# Fitting a minibinder to a DUF5615 domain

A protein surface that mixes exposed hydrocarbon with charged side chains poses a double problem: a binder must cover the greasy patches without leaving a charge buried and unpaired. The site here, on a DUF5615 domain-containing protein from Nitrososphaerota, is such a surface, and the starting design is a helical minibinder of 84 residues. All structures and binding outcomes below are computed predictions, not experimental measurements.

Target sequence: MKILVDEMYEGYDDKLKEKGFANVESVKKLINSGMKLTSDFSVLNYARDNNMILVTADVENIKGCIENNMPCVAVSKTIVLETIVQELEKLKNDC

Starting design: SESPLQLFRRIATIMLKKGDSDRDFEILVLQFIIDAKREGLSLKKEYKKAKKVFKEAAKETGSPKAKSYLKVLKKTMARFIAKQ

Each variant is built on the incumbent, the best design so far, and compared with it. Substitutions are always in the binder, and target residues are labelled as such.

## 1. K18Q/L28E

K18, in helix 1, only grazes target L81, and L28, in helix 2, has no lasting contact. The modelled interaction gets stronger, and this variant becomes the incumbent.

Q18 hydrogen-bonds to the backbone of target T78 and rests against target L81 and E82. E28 makes no lasting contact here. Binder I27 and Q31 gain contacts around target A74, while L7, I11 and L30 lose some of theirs. The neutral amide may suit this spot, but the pair's effects cannot be separated.

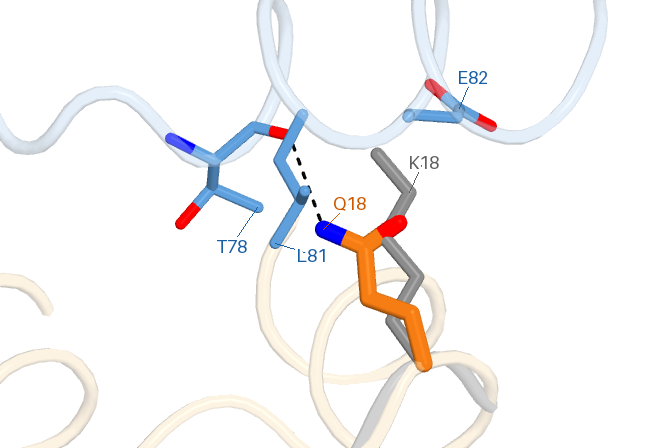
K18Q near target T78, L81 and E82, with the old binder laid onto the new pose; the old side chain is gray, the new one orange and the target's residues blue. Dashes in these pictures mark polar contacts in a single prediction; a bond that most other predictions lack is treated as absent in the text.

## 2. D20E

D20, in the loop between helices 1 and 2, hydrogen-bonds to target T78. Lengthening it by a methylene is predicted to be damaging, so the incumbent stays.

E20 merely brushes target T78 and L81. Binder Q18 loses its backbone hydrogen bond, and R23 its salt bridge to target E60. In this setting, the longer acid seems to unsettle the nearby polar contacts.

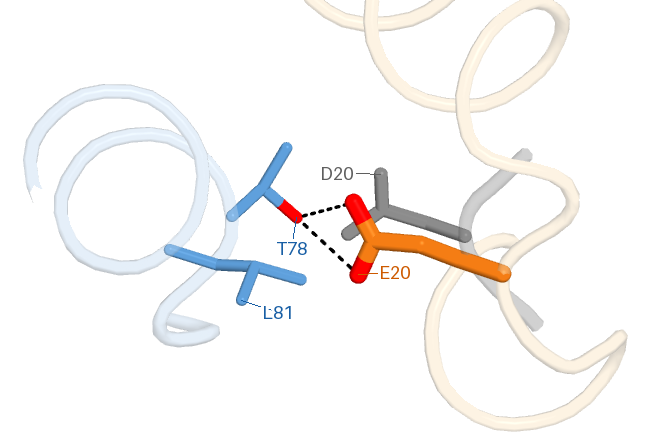
D20E beside target T78 and L81.

## 3. I27V

I27, in helix 2, lies against target A57, V59, I62, A74, V75 and S76. The valine variant is expected to be a stronger binder and is carried forward.

V27 keeps target A57, I62 and V75. Binder L30 regains target V59, while I33 loses target I66. Removing a methyl group may let the helix settle better into a tight hydrophobic site.

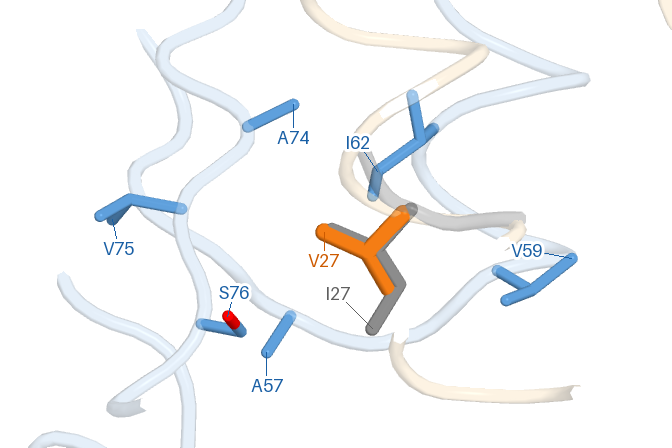
I27V among target A57, V59, I62, A74, V75 and S76.

## 4. L30F/I34L

On helix 2, L30 contacts target V59, I62, K63 and I66, and I34 contacts target I66 and C72. The modelled interaction gets far weaker, and the variant is dropped.

No reliable binding arrangement emerges. Both replacements are hydrophobic, which suggests that shape matters too, although either the bulkier ring or the shifted branch could be responsible.

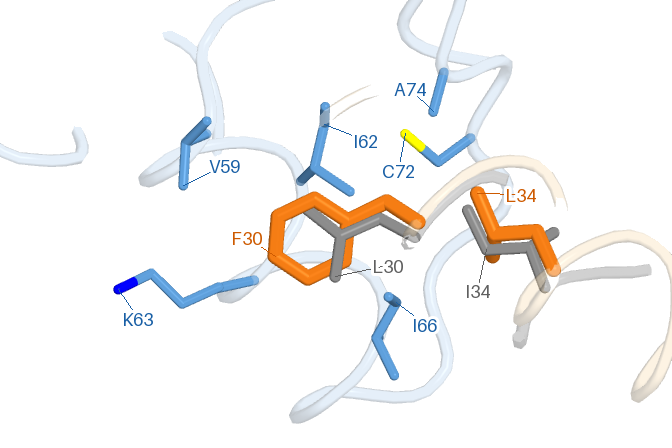
L30F/I34L with target V59, I62, K63, I66, C72 and A74.

## 5. E26S/R79E

E26, in helix 2, touches target V59 and forms a salt bridge with target K63. R79, in helix 4, pairs with target E67 but sits near the like charge of target K63. The substitutions are predicted to be tolerated, with no clear gain, and the incumbent stands.

S26 only skims target V59. E79 takes over the bridge to target K63 but now neighbors the negative target E67. At position 79, one attraction and one repulsion appear to be traded for another of each.

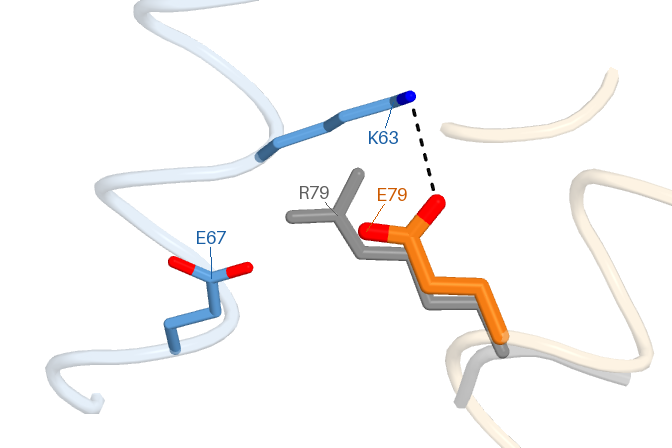
R79E beside target K63 and E67.

## 6. Q31Y/K83E

Q31, in helix 2, lies against target A74 and hydrogen-bonds to its backbone. K83, in helix 4, forms a salt bridge with target E67. This pair is expected to reduce affinity sharply and is discarded.

The complex cannot be modelled with confidence. Tyrosine may be too large to replace an amide against the target strand, and glutamate would face another acid. Either could account for the loss.

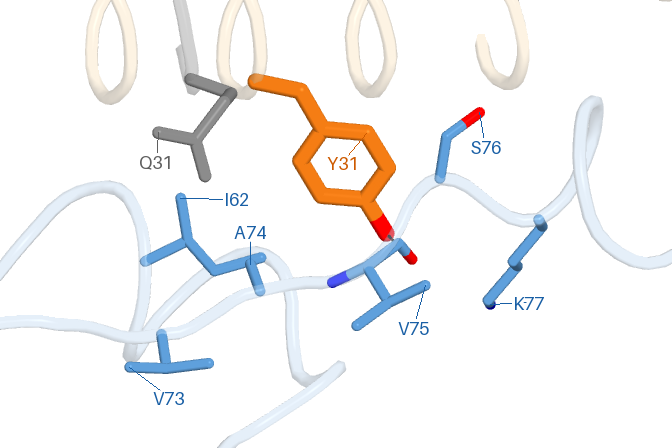
Q31Y near target I62 and the stretch from V73 to K77.

## 7. E26Y/R79K

E26 still contacts target V59 and pairs with target K63, while R79 bridges to target E67. The variant is expected to be a weaker binder, leaving the incumbent in place.

Y26 retains only target V59, and K79 stays near target K63 without the bridge to target E67. Binder I14 and M15 lose their target contacts, despite gains at V27, E28 and Q31. Unlike in variant 5, nothing replaces the lost charge pairing, which may contribute.

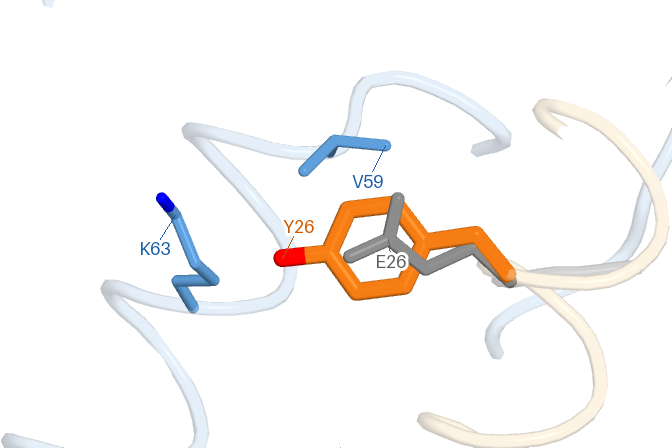
E26Y near target V59 and K63, with the old binder laid onto the new pose.

## 8. R38K

R38, in helix 2, makes only glancing contact with target C72 in the incumbent. Lysine leaves the modelled interaction essentially unchanged and is not adopted.

K38 has no persistent partner, and binder Q31 loses its hydrogen bond to target A74. Position 38 is probably too peripheral for this exchange to matter much.

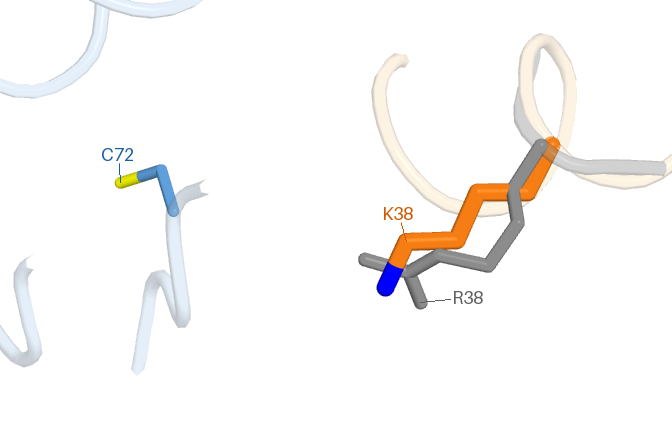
R38K near target C72.

## 9. E28R/F80S

In the incumbent, E28 now hydrogen-bonds to target S76. F80, in helix 4, covers target K63, I66 and E67. The change is predicted to be severely damaging and is set aside.

No dependable pose is found. Serine would leave much of the ring's hydrophobic footprint uncovered, a plausible cause, but the charge reversal at position 28 may share the blame.

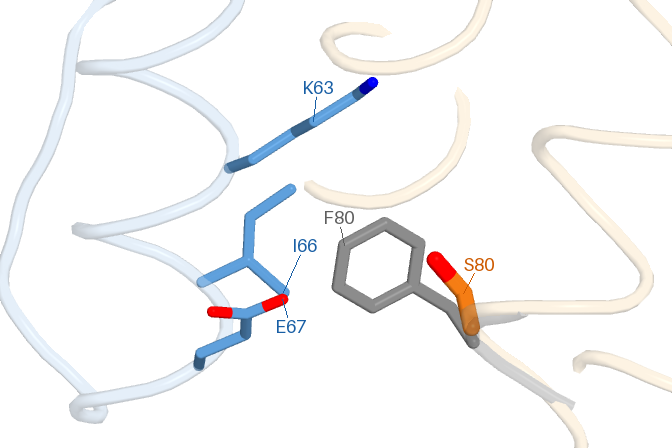
F80S near target K63, I66 and E67, with the variant laid onto the earlier design's pose.

## 10. A57V

Binder A57, in helix 3, has no lasting contact with the target. Valine is predicted to be tolerated without benefit, so the incumbent is retained.

V57 is likewise out of contact, although binder V27 picks up target S76. A modest increase in size away from the interface apparently matters little.

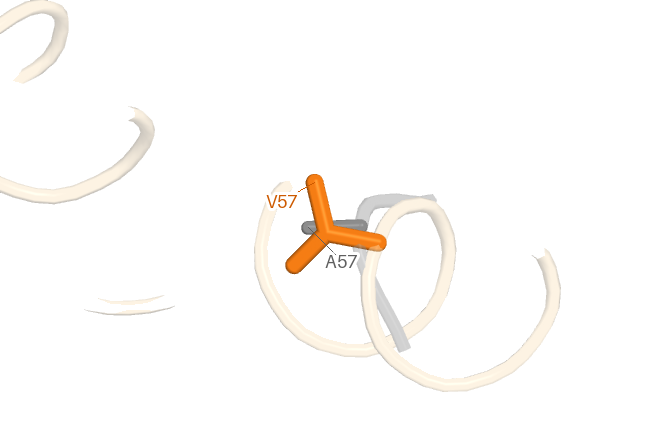
Binder A57V, with no target residue close enough to be drawn.

## 11. D20E/D24T

D20 hydrogen-bonds to target T78, and D24, in helix 2, has no regular partner on the target. Together the substitutions are expected to enhance affinity, giving a new incumbent.

E20 now keeps the bond to target T78, and T24 lightly touches target S76 and T78. Binder Q18 again loses its backbone bond. Removing the neighboring acid may help glutamate find its position. However, V27 has also arrived since variant 2, so the reversal cannot be credited to D24T alone.

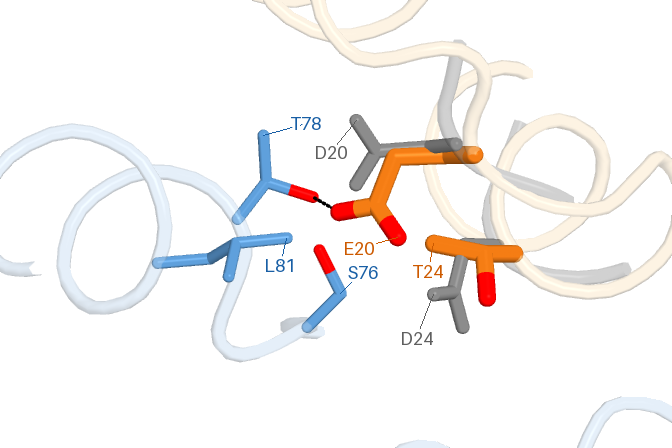
D20E/D24T near target S76, T78 and L81.

## 12. L30R

L30 nestles among target V59, I62, K63 and I66. With arginine there, the modelled interaction becomes much weaker, and the incumbent holds.

The binder has no trustworthy placement. This single substitution shows how sensitive position 30 is, probably because it pushes a large cation into a hydrophobic patch beside the positive target K63.

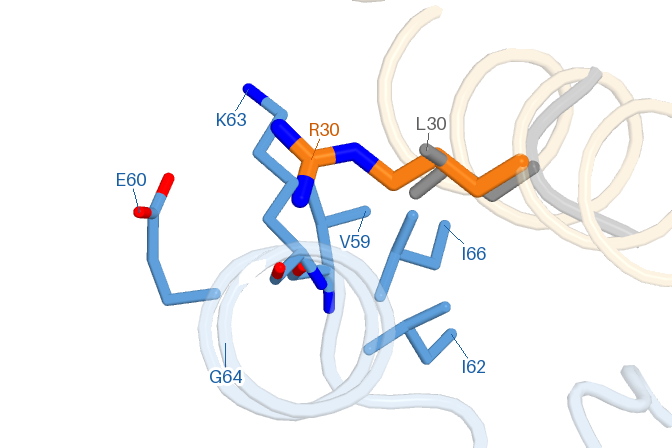
L30R near target V59, E60, I62, K63, G64 and I66, with the variant laid onto the earlier design's pose.

## 13. K37R/F80Q

K37, in helix 2, leans on target I66, and F80 spans target K63, I66 and E67. The pair is predicted to be damaging and is not kept.

R37 and Q80 each just brush target I66. As in variant 9, losing the aromatic ring accompanies weaker predicted binding, although neither variant changes F80 alone.

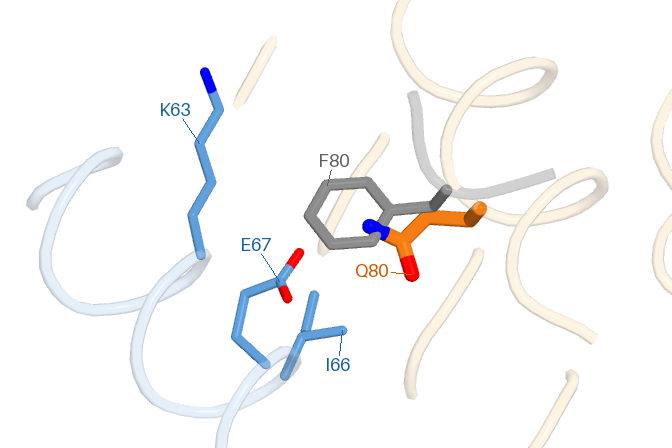
F80Q beside target K63, I66 and E67.

## 14. L30K

L30 again starts in contact with target V59, I62, K63 and I66. The lysine variant is expected to be a far weaker binder and is rejected.

No convincing complex forms in the model. Lysine is slimmer than arginine but presumably meets the same difficulty, since it carries a charge and lacks leucine's compact, branched shape.

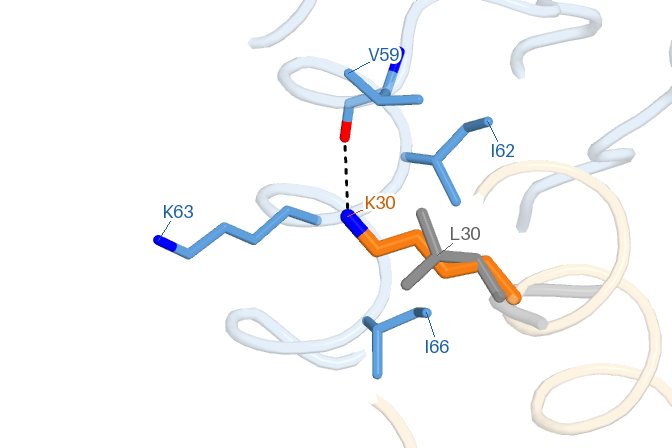
L30K among target V59, I62, K63 and I66.

## 15. D35N/R79K

D35, in helix 2, makes no lasting target contact. R79 pairs with target E67 close to target K63. These substitutions are predicted to be advantageous, and both enter the incumbent.

N35 stays out of contact, and K79 has the same attraction and repulsion as arginine, so the contacts do not explain the gain. Lysine does keep the salt bridge here, suggesting that its loss in variant 7 depends on context.

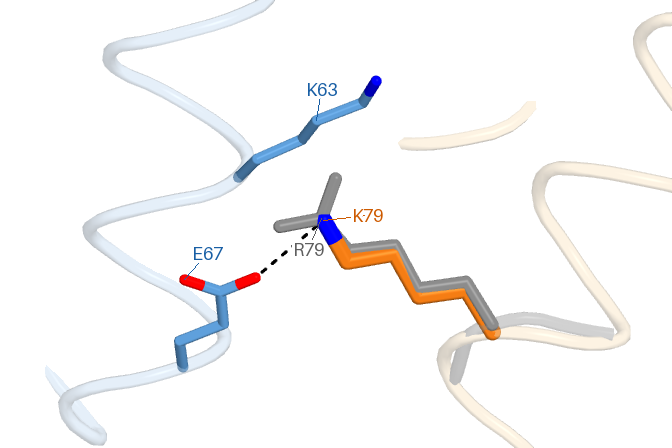
R79K beside target K63 and E67.

## 16. R23N/Y69H

R23, in helix 2, rests on target V59, while Y69, in helix 4, has no persistent target partner. The modelled interaction strengthens, and the variant takes over as incumbent.

N23 only grazes target V59, and H69 remains out of contact. No new contact accounts for the improvement. Removing a cation from the vicinity of target K63 might help, but that substitution is not tested alone.

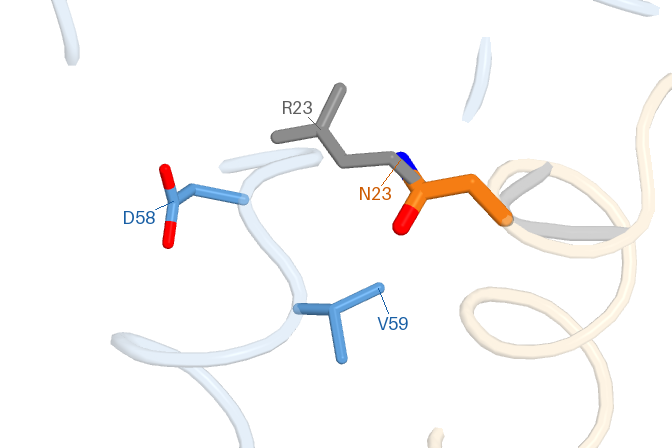
R23N near target D58 and V59.

## 17. E26F/I34T

E26 touches target V59 and bridges to target K63, while I34 sits against target I66 and C72. The pair is expected to reduce affinity greatly, and the incumbent remains.

The model yields no credible pose. Phenylalanine cannot form a salt bridge with target K63, and threonine brings a hydroxyl into a nonpolar contact. Both are plausible costs that this variant cannot separate.

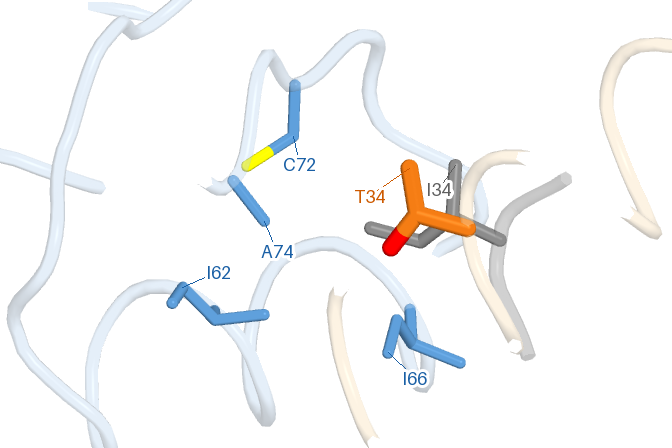
I34T near target I62, I66, C72 and A74.

## 18. V27Y/L30Q

V27 fits against target A57, I62 and V75, next to L30 on target V59, I62, K63 and I66. The substitutions are predicted to be highly damaging and are not carried forward.

The binder's position becomes uncertain. Tyrosine probably crowds a site where valine is predicted to outperform isoleucine, while glutamine adds polarity to the hydrophobic center. Either may suffice.

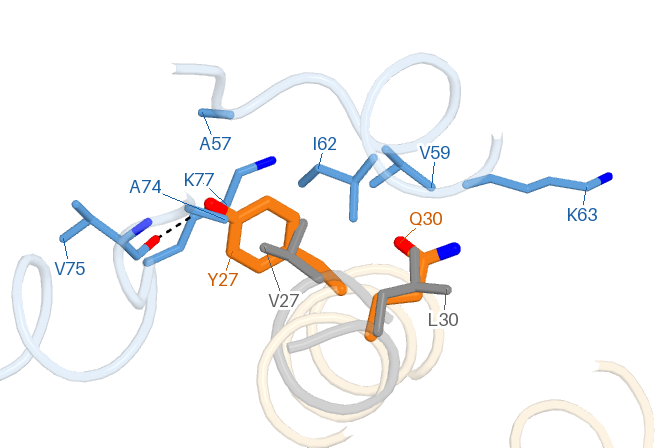
V27Y/L30Q with target A57, V59, I62, K63, A74, V75 and K77.

## The resulting design

The best design overall is variant 16, which carries K18Q/D20E/R23N/D24T/I27V/L28E/D35N/Y69H/R79K. It is expected to be a far stronger binder than the starting design, and its interface is modelled with confidence.

Final sequence: SESPLQLFRRIATIMLKQGESDNTFEVEVLQFIINAKREGLSLKKEYKKAKKVFKEAAKETGSPKAKSHLKVLKKTMAKFIAKQ

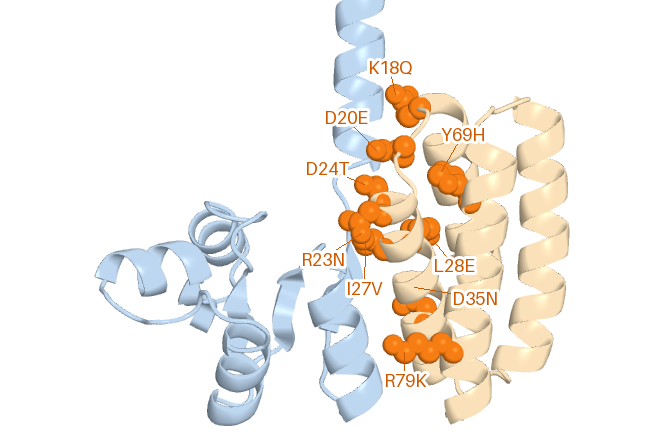
The whole final complex, with the target pale blue, the binder pale orange and the side chains that differ from the start as orange spheres.

## What this target wants

The predictions favor a closely fitted aliphatic center on binder helix 2: a small valine at 27 against target A57, I62 and V75, leucine at 30 against target V59, I62, K63 and I66, and isoleucine at 34 against target I66 and C72. Aromatic F80 extends this cover from helix 4. The evidence is most direct at 27 and 30, since 34 and 80 change only in pairs.

Around that center, the favored design places an acid at 26 for target K63, bases at 79 and 83 for target E67, and an amide at 31 for the backbone of target A74. E20 hydrogen-bonds to target T78, although glutamate is favored only in the variant that also has T24 and V27. Binder Q18 and the hydrophobic I11, I14 and M15, which are never varied, cover target T78, I79 and E82.

Above all, the predictions argue against a positive charge at 30. With less certainty, they disfavor aromatic rings at 26, 27, 30 or 31, polar replacements at 34 or 80, and changes that give up a salt bridge to target K63 or E67 without supplying another.